Swaps in a minibinder against a Chloroflexota 2'-5' RNA ligase family protein

The target was a 2'-5' RNA ligase family protein from Chloroflexota, possibly a single domain of it.

Target sequence: MVIKQMYGVVALLDEQHHHKVEALWAEFYEKFGVHGVSGASVPHFSFHVAERYNMEKLEATLKRAAREMSPFTVRTNGLGIFTGKAPVLYIPVTRKPELTLFHQRLWEPLSATATSPSPYYHPDQWRPHITLTHQDVDHELLPQVIRLLSERAFVWDMQIDTLALLSSEDEPEDNVMMKVKMGIQPG

Starting binder, 63 residues: SIVIEDDEIYIKYGNILLVVSPDPEDEDENIEVTGYYDEEEKEFIVEVYVDGELIAEYIFPDN

This is the structural model for those sequences.
Amino acid sequence: MVIKQMYGVVALLDEQHHHKVEALWAEFYEKFGVHGVSGASVPHFSFHVAERYNMEKLEATLKRAAREMSPFTVRTNGLGIFTGKAPVLYIPVTRKPELTLFHQRLWEPLSATATSPSPYYHPDQWRPHITLTHQDVDHELLPQVIRLLSERAFVWDMQIDTLALLSSEDEPEDNVMMKVKMGIQPG
Amino acid sequence: SIVIEDDEIYIKYGNILLVVSPDPEDEDENIEVTGYYDEEEKEFIVEVYVDGELIAEYIFPDN
Repeated sequence: MVIKQMYGVVALLDEQHHHKVEALWAEFYEKFGVHGVSGASVPHFSFHVAERYNMEKLEATLKRAAREMSPFTVRTNGLGIFTGKAPVLYIPVTRKPELTLFHQRLWEPLSATATSPSPYYHPDQWRPHITLTHQDVDHELLPQVIRLLSERAFVWDMQIDTLALLSSEDEPEDNVMMKVKMGIQPG
Repeated sequence: SIVIEDDEIYIKYGNILLVVSPDPEDEDENIEVTGYYDEEEKEFIVEVYVDGELIAEYIFPDN
């Protein structure tokens, strides 16, 4: 058995939408006896993924980004499927200009702290998404999960104010390793 | 409607969007999308097959 260790620099969802994703996972468990994702997963979408980060440099980079950038709103729309042997069901995050610019500003600084960054998160390839199911839902079960979600638009407006470093979903323990809050507004 | 953009398949009906994102590491992957109206249930159904295997069945609202 081979366990691949990966790390991701992510946005955490606001409280409302974090709970909505957790409610979906509870539905999957109630209906199908599956958790949707493995480990102690936290609802998120990823900006950057790599095999390894220099933790001191990464922390400094995240803290700098959080001081320099303000919280912003992102939009989701729809339901998506990454195909393959281990298909992934996800909620697409719309690449609005503000999100795209935010991600572009992070790419080079984050990559400078990383070993083997995934090219799928490069600004030219990036498909931001919130994972609903991974590995725990196989090809046989996937159509039933998707049918359960029929007629749901998943059009969300989410406030993003928190960046985090997560360990891979293959990690069995708490996978939030760093957490920084973006520019503070009085009130 | 069905639109292919940036190697993804976008299936939209009313206010509902379904996206199929092909495996970039499988150049031989065959994706087929069919849509039909189920007269008995009064529902519009989209089915997505990958290499002949059904991976998604999605029921769109009639309105």

All structures and outcomes here were computed, not measured, and come from assessing the interface of predicted complexes.

When Glu57Asp was introduced in the first step, the predicted complex was about as tight as before. Glu57, on the binder's sixth strand, formed a salt bridge with target Arg147. The shorter aspartate kept that bridge and also packed against the arginine, so either acid seemed able to reach it. The starting design remained the template, the best design so far and the basis for the next swap.

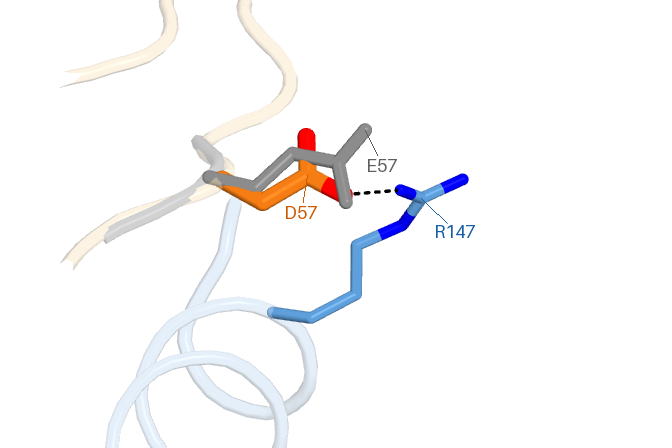
Glu57Asp beside target Arg147, with the old side chain in gray, the new one in orange and target residues in blue. Here and below, any dashes link polar atoms that lie close in one sampled model; some don't hold up in repeat predictions, and the text doesn't count them.

Step 2, Ile55Trp, was predicted to be roughly equivalent to the template. Ile55, on the same strand, only grazed the target, whereas the large tryptophan ring lay against target Ile81, Thr83, Gly84, Pro87 and His139. However, binder Val50 lost its packing on target Thr83, and binder Glu43 came close to the like charge of target Glu151. These costs may have cancelled the added contact, and the swap was dropped.

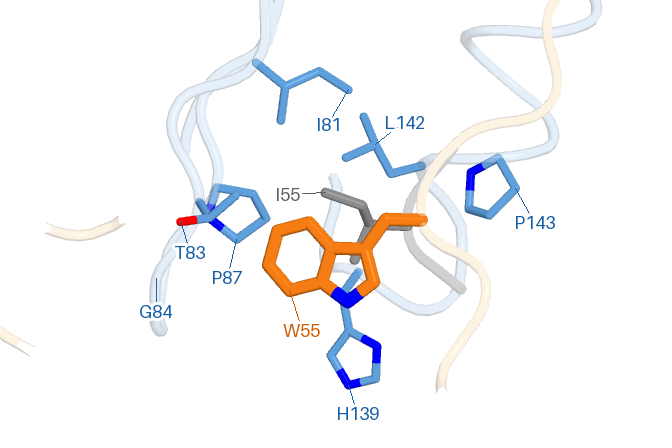
Ile55Trp with target Ile81, Thr83, Gly84, Pro87, His139, Leu142 and Pro143.

In step 3, Asp26Tyr left the design a stronger binder in the prediction. Neither side chain at this loop position made steady contact with the target, but the binder as a whole shifted. Its Asn15 gained packing and hydrogen bonds with target Glu151, while its Ile16 came away from target Glu151 and Ala153, and its Leu17 from target Asn77. The benefit was probably indirect, since the contacts did not show how the tyrosine produced it. This variant became the template.

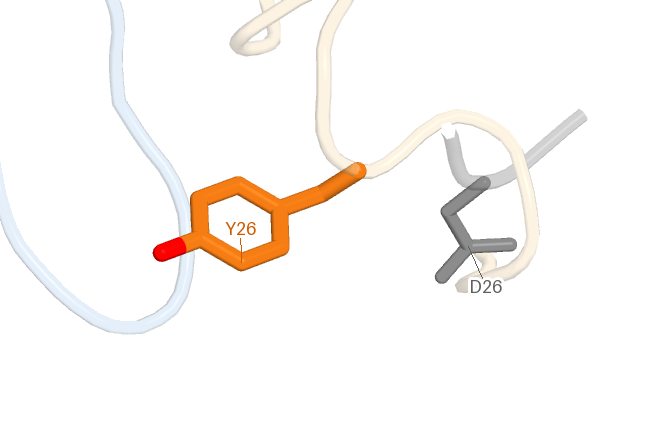
Asp26Tyr, with the old binder laid onto the new pose and no target residue near enough to draw.

The binder with Ile31Tyr, step 4, was expected to bind less avidly than the template. Ile31, on the fourth strand, rested on Gly84 in a target loop. Tyrosine kept that contact and added a hydrogen bond to the backbone of target Lys85. Around it, though, binder Val50 left target Gly84, binder Glu29 left target Lys85, and binder Glu27 lost its hydrogen bond to target Tyr120. The ring may have unsettled the fit of these neighbors, and Ile31 was retained.

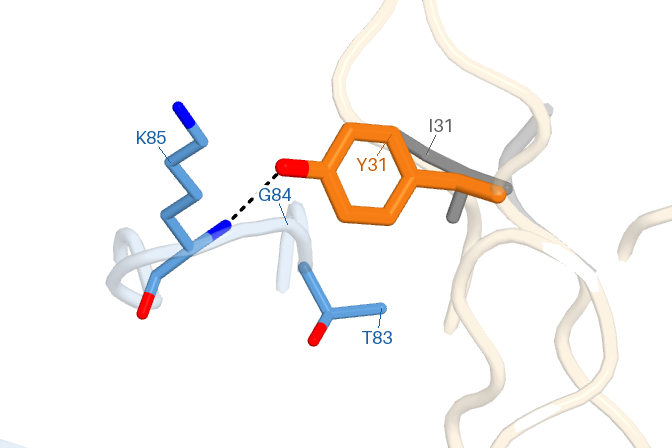
Ile31Tyr next to target Thr83, Gly84 and Lys85.

With Leu17Thr in step 5, the modelled complex was essentially no tighter or weaker. This residue on the binder's third strand hydrogen-bonded to target Leu79, backbone to backbone, as paired strands do. Threonine preserved the pairing, which likely explains why a smaller, more polar side chain was tolerated. Binder Ile16 regained its contact with target Ala153 to no clear benefit, and the template was unchanged.

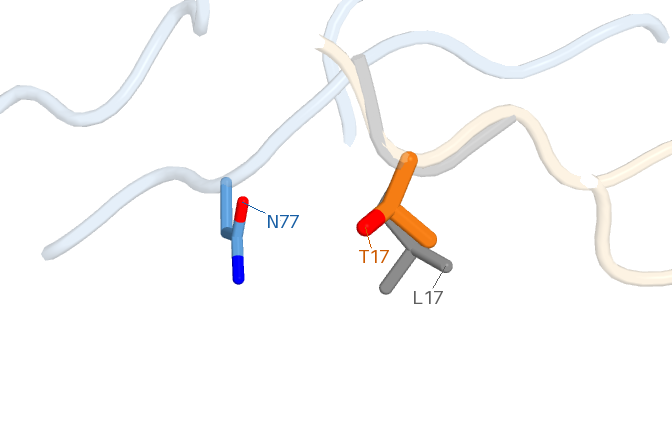
Leu17Thr near target Asn77.

Step 6 set Asn15Tyr against the template, and the two came out about level in the prediction. Asn15, in a binder loop, made a backbone hydrogen bond with target Ser150, packed on target Glu151, and hydrogen-bonded to that glutamate's side chain and backbone. Tyrosine kept the Ser150 bond and the packing but gave up the bonds to Glu151, suggesting that they were dispensable. The swap was not kept.

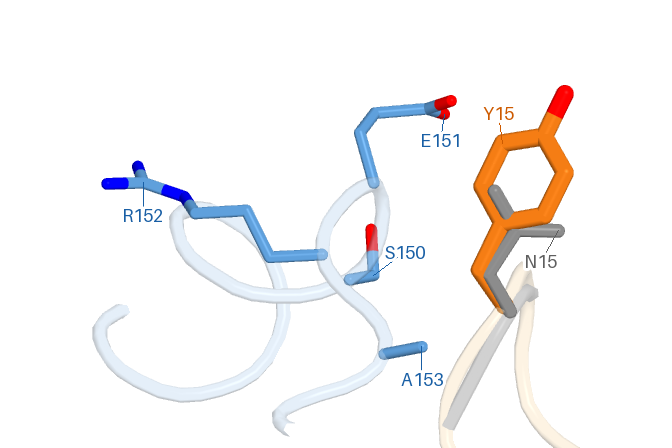
Asn15Tyr with target Ser150, Glu151, Arg152 and Ala153.

Val20Ile, in step 7, gave a binder of about equal predicted strength. Both branched, nonpolar side chains packed from the third strand onto target Ile81. With isoleucine present, binder Tyr58 lost its own contact with Ile81, so the extra carbon may simply have taken a neighbor's place. Val20 stayed.

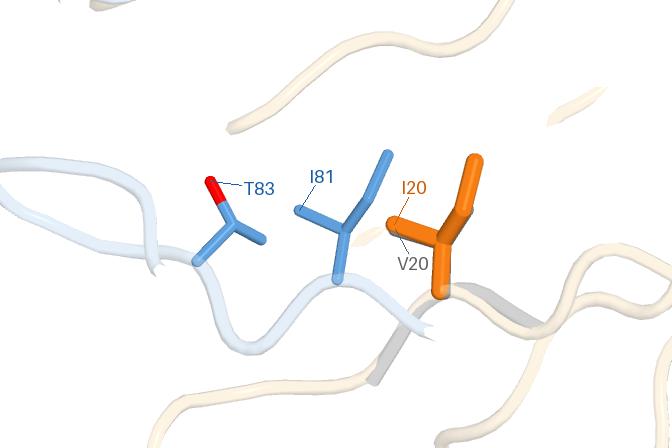
Val20Ile alongside target Ile81 and Thr83.

In step 8, the binder with Ala56Val was expected to bind about as avidly as the template. Alanine and valine both packed from the sixth strand onto target His139. Elsewhere, binder Tyr26 reached target Gly84 and Lys85, while binder Ile55 left target Lys85 and binder Tyr58 left target Ile81. The added bulk appeared to redistribute contacts without a net gain, and it was not carried forward.

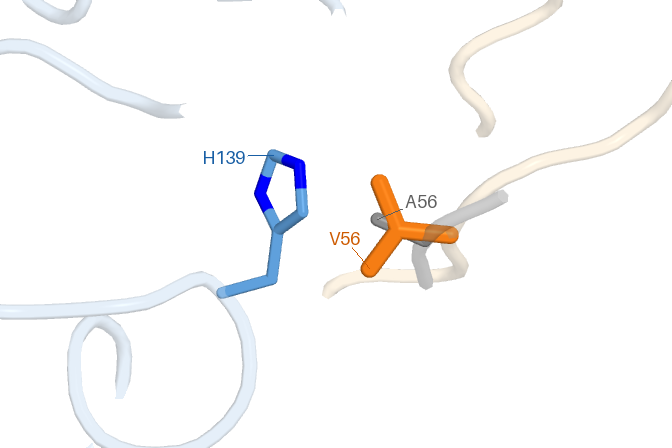
Ala56Val against target His139.

When Leu18Lys was introduced in step 9, the predicted complex was far weaker. Leu18 pointed from the third strand into a nonpolar patch formed by target Leu79, Ile81 and Ile146. With lysine, the binder could not be placed on the target with confidence, so there were no reliable new contacts to compare. The likely cause was the cost of taking a charged group out of water and burying it among hydrocarbon side chains. The swap was discarded.

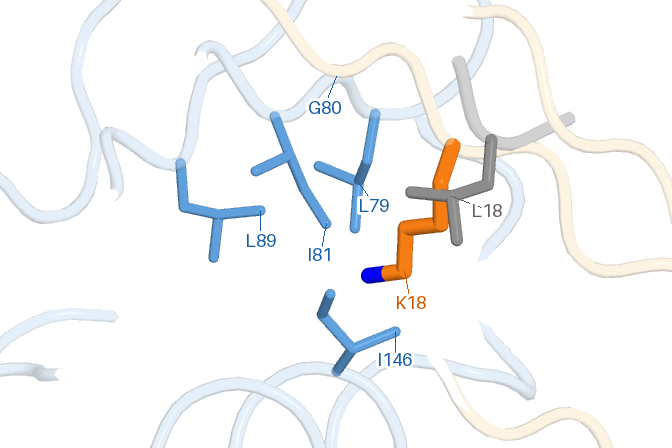
Leu18Lys, with the variant laid onto the earlier design's pose, among target Leu79, Gly80, Ile81, Leu89 and Ile146.

Step 10, Ile59Val, was computed to be about on a par with the template. In the template's pose, this sixth-strand residue only brushed target Pro143, and valine did the same. Removing a carbon from such a marginal contact presumably cost little, and the template stood.

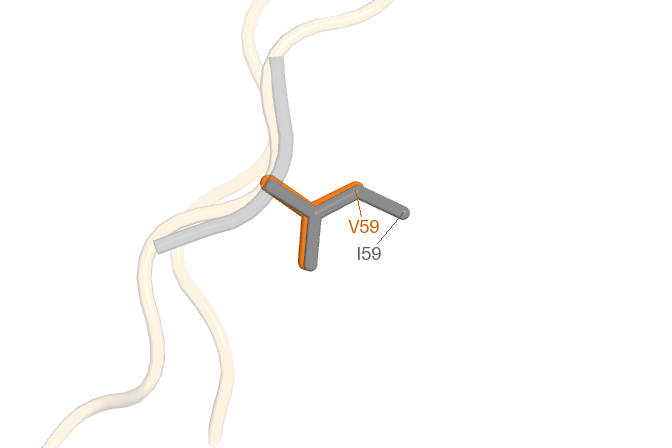
Ile59Val, with no target residue close enough to be shown.

Asn15Met, in step 11, left the design an about equally good binder in the model. Like tyrosine before it, methionine kept the backbone bond with target Ser150 and the packing on target Glu151, while losing the hydrogen bonds to Glu151. Amide, aromatic and flexible nonpolar side chains had thus all served at this loop position, pointing to little preference among them. Asn15 was left in place.

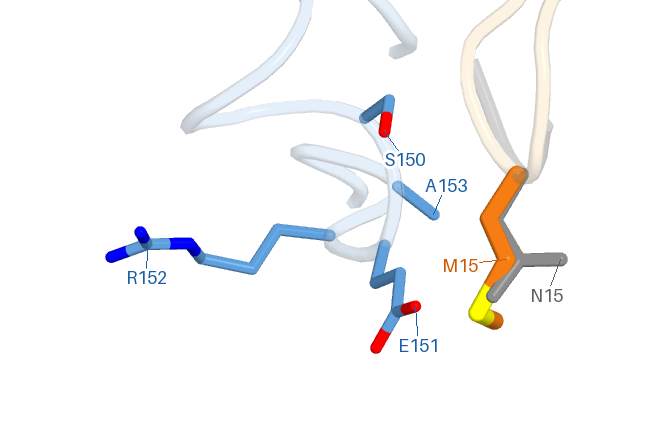
Asn15Met with target Ser150, Glu151, Arg152 and Ala153.

The binder with Tyr58Arg, step 12, was expected to bind far less avidly than the template. From the sixth strand, Tyr58 packed on target Ile81, His139, Leu142 and Pro143, and hydrogen-bonded to target Thr83 and His139. With arginine the binder shifted, and the new side chain lay on target Leu79, Ile146 and Ser150, bonding to the backbone of target Ser150 and Arg152. Binder Asn15 also lost its hold on target Glu151. A flexible, charged chain was probably a poor substitute for a flat ring that covered nonpolar surface and bonded to polar groups beside it. Tyr58 was retained.

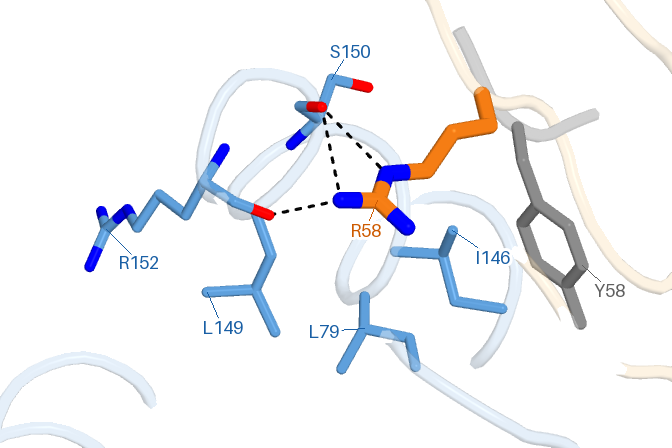
Tyr58Arg, with the old binder laid onto the new pose, near target Leu79, Ile146, Leu149, Ser150 and Arg152.

Once Leu18Trp was introduced in step 13, the predicted complex was tighter. Tryptophan kept leucine's contacts with target Leu79, Ile81 and Ile146 and extended to target Leu89 and Leu149. Nearby, binder Tyr13 gained a hydrogen bond to the backbone of target Ser150, and binder Ile16 packed on target Glu151 and Arg152, while binder Asn15 let go of Glu151. Together with the lysine result, this suggested a hydrophobic pocket that leucine had only partly filled. The variant, carrying both Tyr26 and Trp18, became the template.

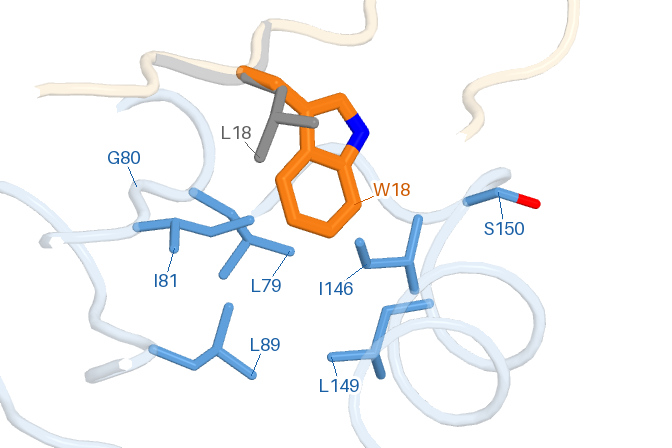
Leu18Trp among target Leu79, Gly80, Ile81, Leu89, Ile146, Leu149 and Ser150.

Step 14, Val50Glu, was predicted to roughly match the new template. Val50, on the fifth strand, packed on target Gly84. Glutamate instead lay against the adjacent Lys85 and formed a salt bridge with it. Surface salt bridges compete with water, and this one may only have made up for the lost packing. The swap was not adopted.

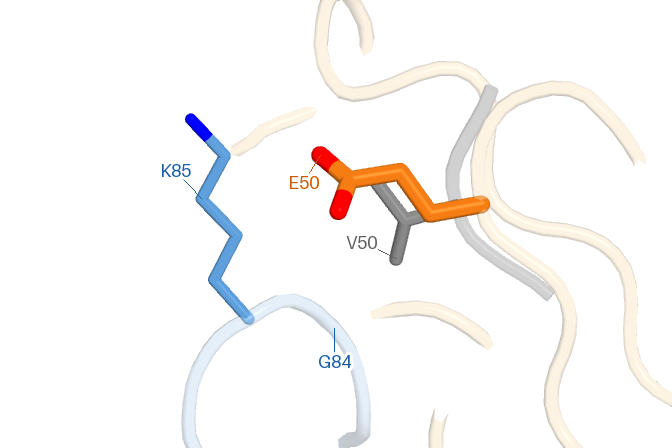
Val50Glu beside target Gly84 and Lys85.

In step 15, Ile31Leu made the design a weaker binder in the prediction. Leucine still touched target Gly84, but binder Val50 lost its contact with that glycine, as it had with Ile31Tyr. Leucine is the same size as isoleucine, so bulk alone could not explain both results. Isoleucine branches close to the backbone, a shape that suits strands, and it may have held this part of the binder in place against the target loop. It was kept.

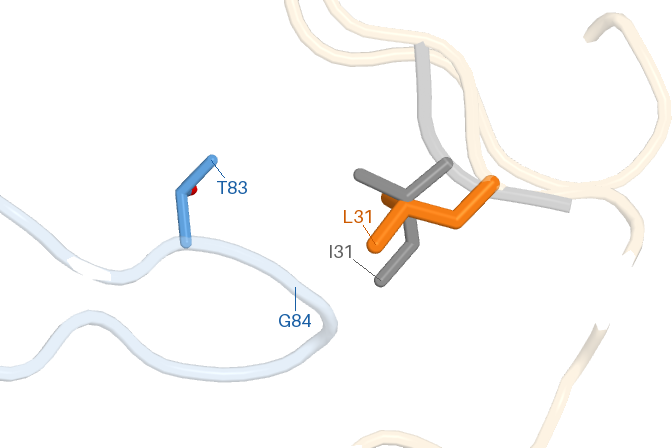
Ile31Leu next to target Thr83 and Gly84.

Step 16 tried Asn15Tyr on the Trp18 template, and this binder was expected to bind about as avidly as that template. By then Asn15 made only glancing contact with target Ala153, and tyrosine did no more. The position appeared to lie at the fringe of the interface, and the swap was again set aside.

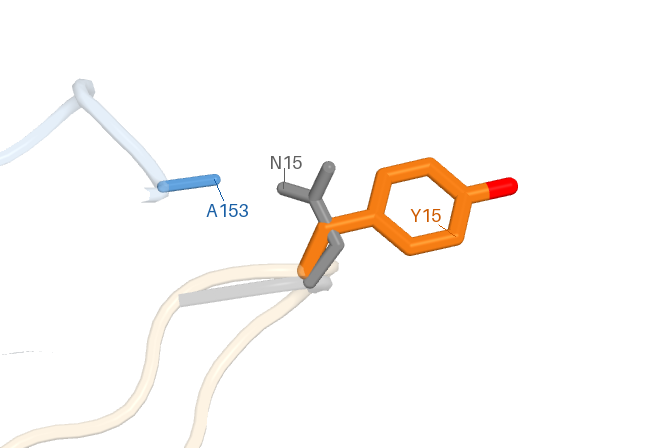
Asn15Tyr near target Ala153.

When Asp23Ala was introduced in step 17, the modelled complex was much the same in strength. Asp23, in the loop after the third strand, packed on target Phe82 and shared a backbone hydrogen bond with target Thr83. Alanine kept both, implying that the acidic group added little. Binder Glu25 lost its packing on target Tyr120 without evident cost, and the template was unchanged.

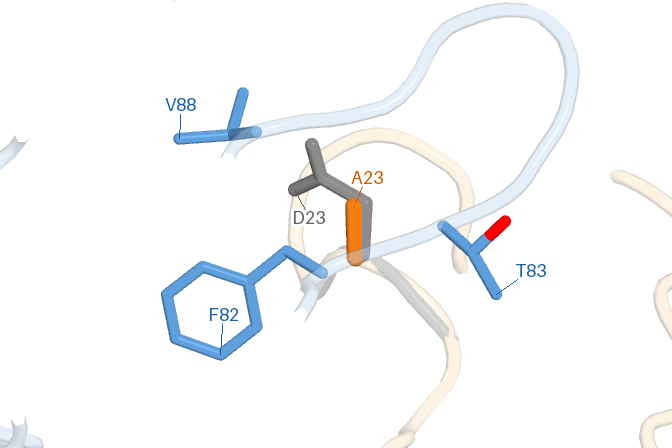
Asp23Ala with target Phe82, Thr83 and Val88.

The best design overall carried Asp26Tyr and Leu18Trp. It was predicted to be far better than the starting binder, and its interface was modelled with confidence.

Final sequence: SIVIEDDEIYIKYGNILWVVSPDPEYEDENIEVTGYYDEEEKEFIVEVYVDGELIAEYIFPDN

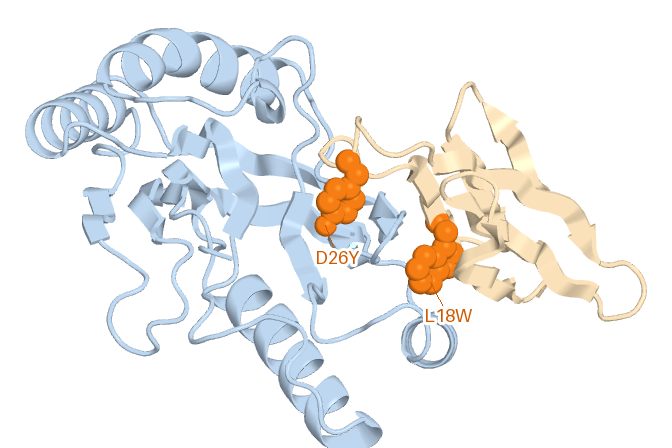
The whole final complex, with the target in pale blue, the binder in pale orange and the side chains that differ from the start as orange spheres.

For this target, the predictions favored a binder strand whose backbone paired with target Leu79, Ile81 and Thr83, here through binder residues 17, 19 and 21, with residue 23 continuing the bonding. Along that strand, position 18 did best with a large hydrophobic side chain, tryptophan, filling the pocket of target Leu79, Ile81, Leu89, Ile146 and Leu149. Position 58 favored tyrosine, whose ring covered target Ile81, Leu142 and Ile146 while it hydrogen-bonded to target Thr83 and His139. Position 31 favored isoleucine against target Gly84, and tyrosine was preferred to aspartate at position 26, apparently for indirect reasons.

The predictions argued most strongly against lysine at binder position 18 and arginine at 58, both of which put a positive charge on largely nonpolar surface, and also against tyrosine or leucine at 31. Positions 15, 17, 20, 23, 50, 55, 56, 57 and 59 tolerated the swaps tried without a predicted gain. An added hydrogen bond or salt bridge at the rim was not enough to improve predicted binding, whereas fuller packing of the hydrophobic pocket was favored.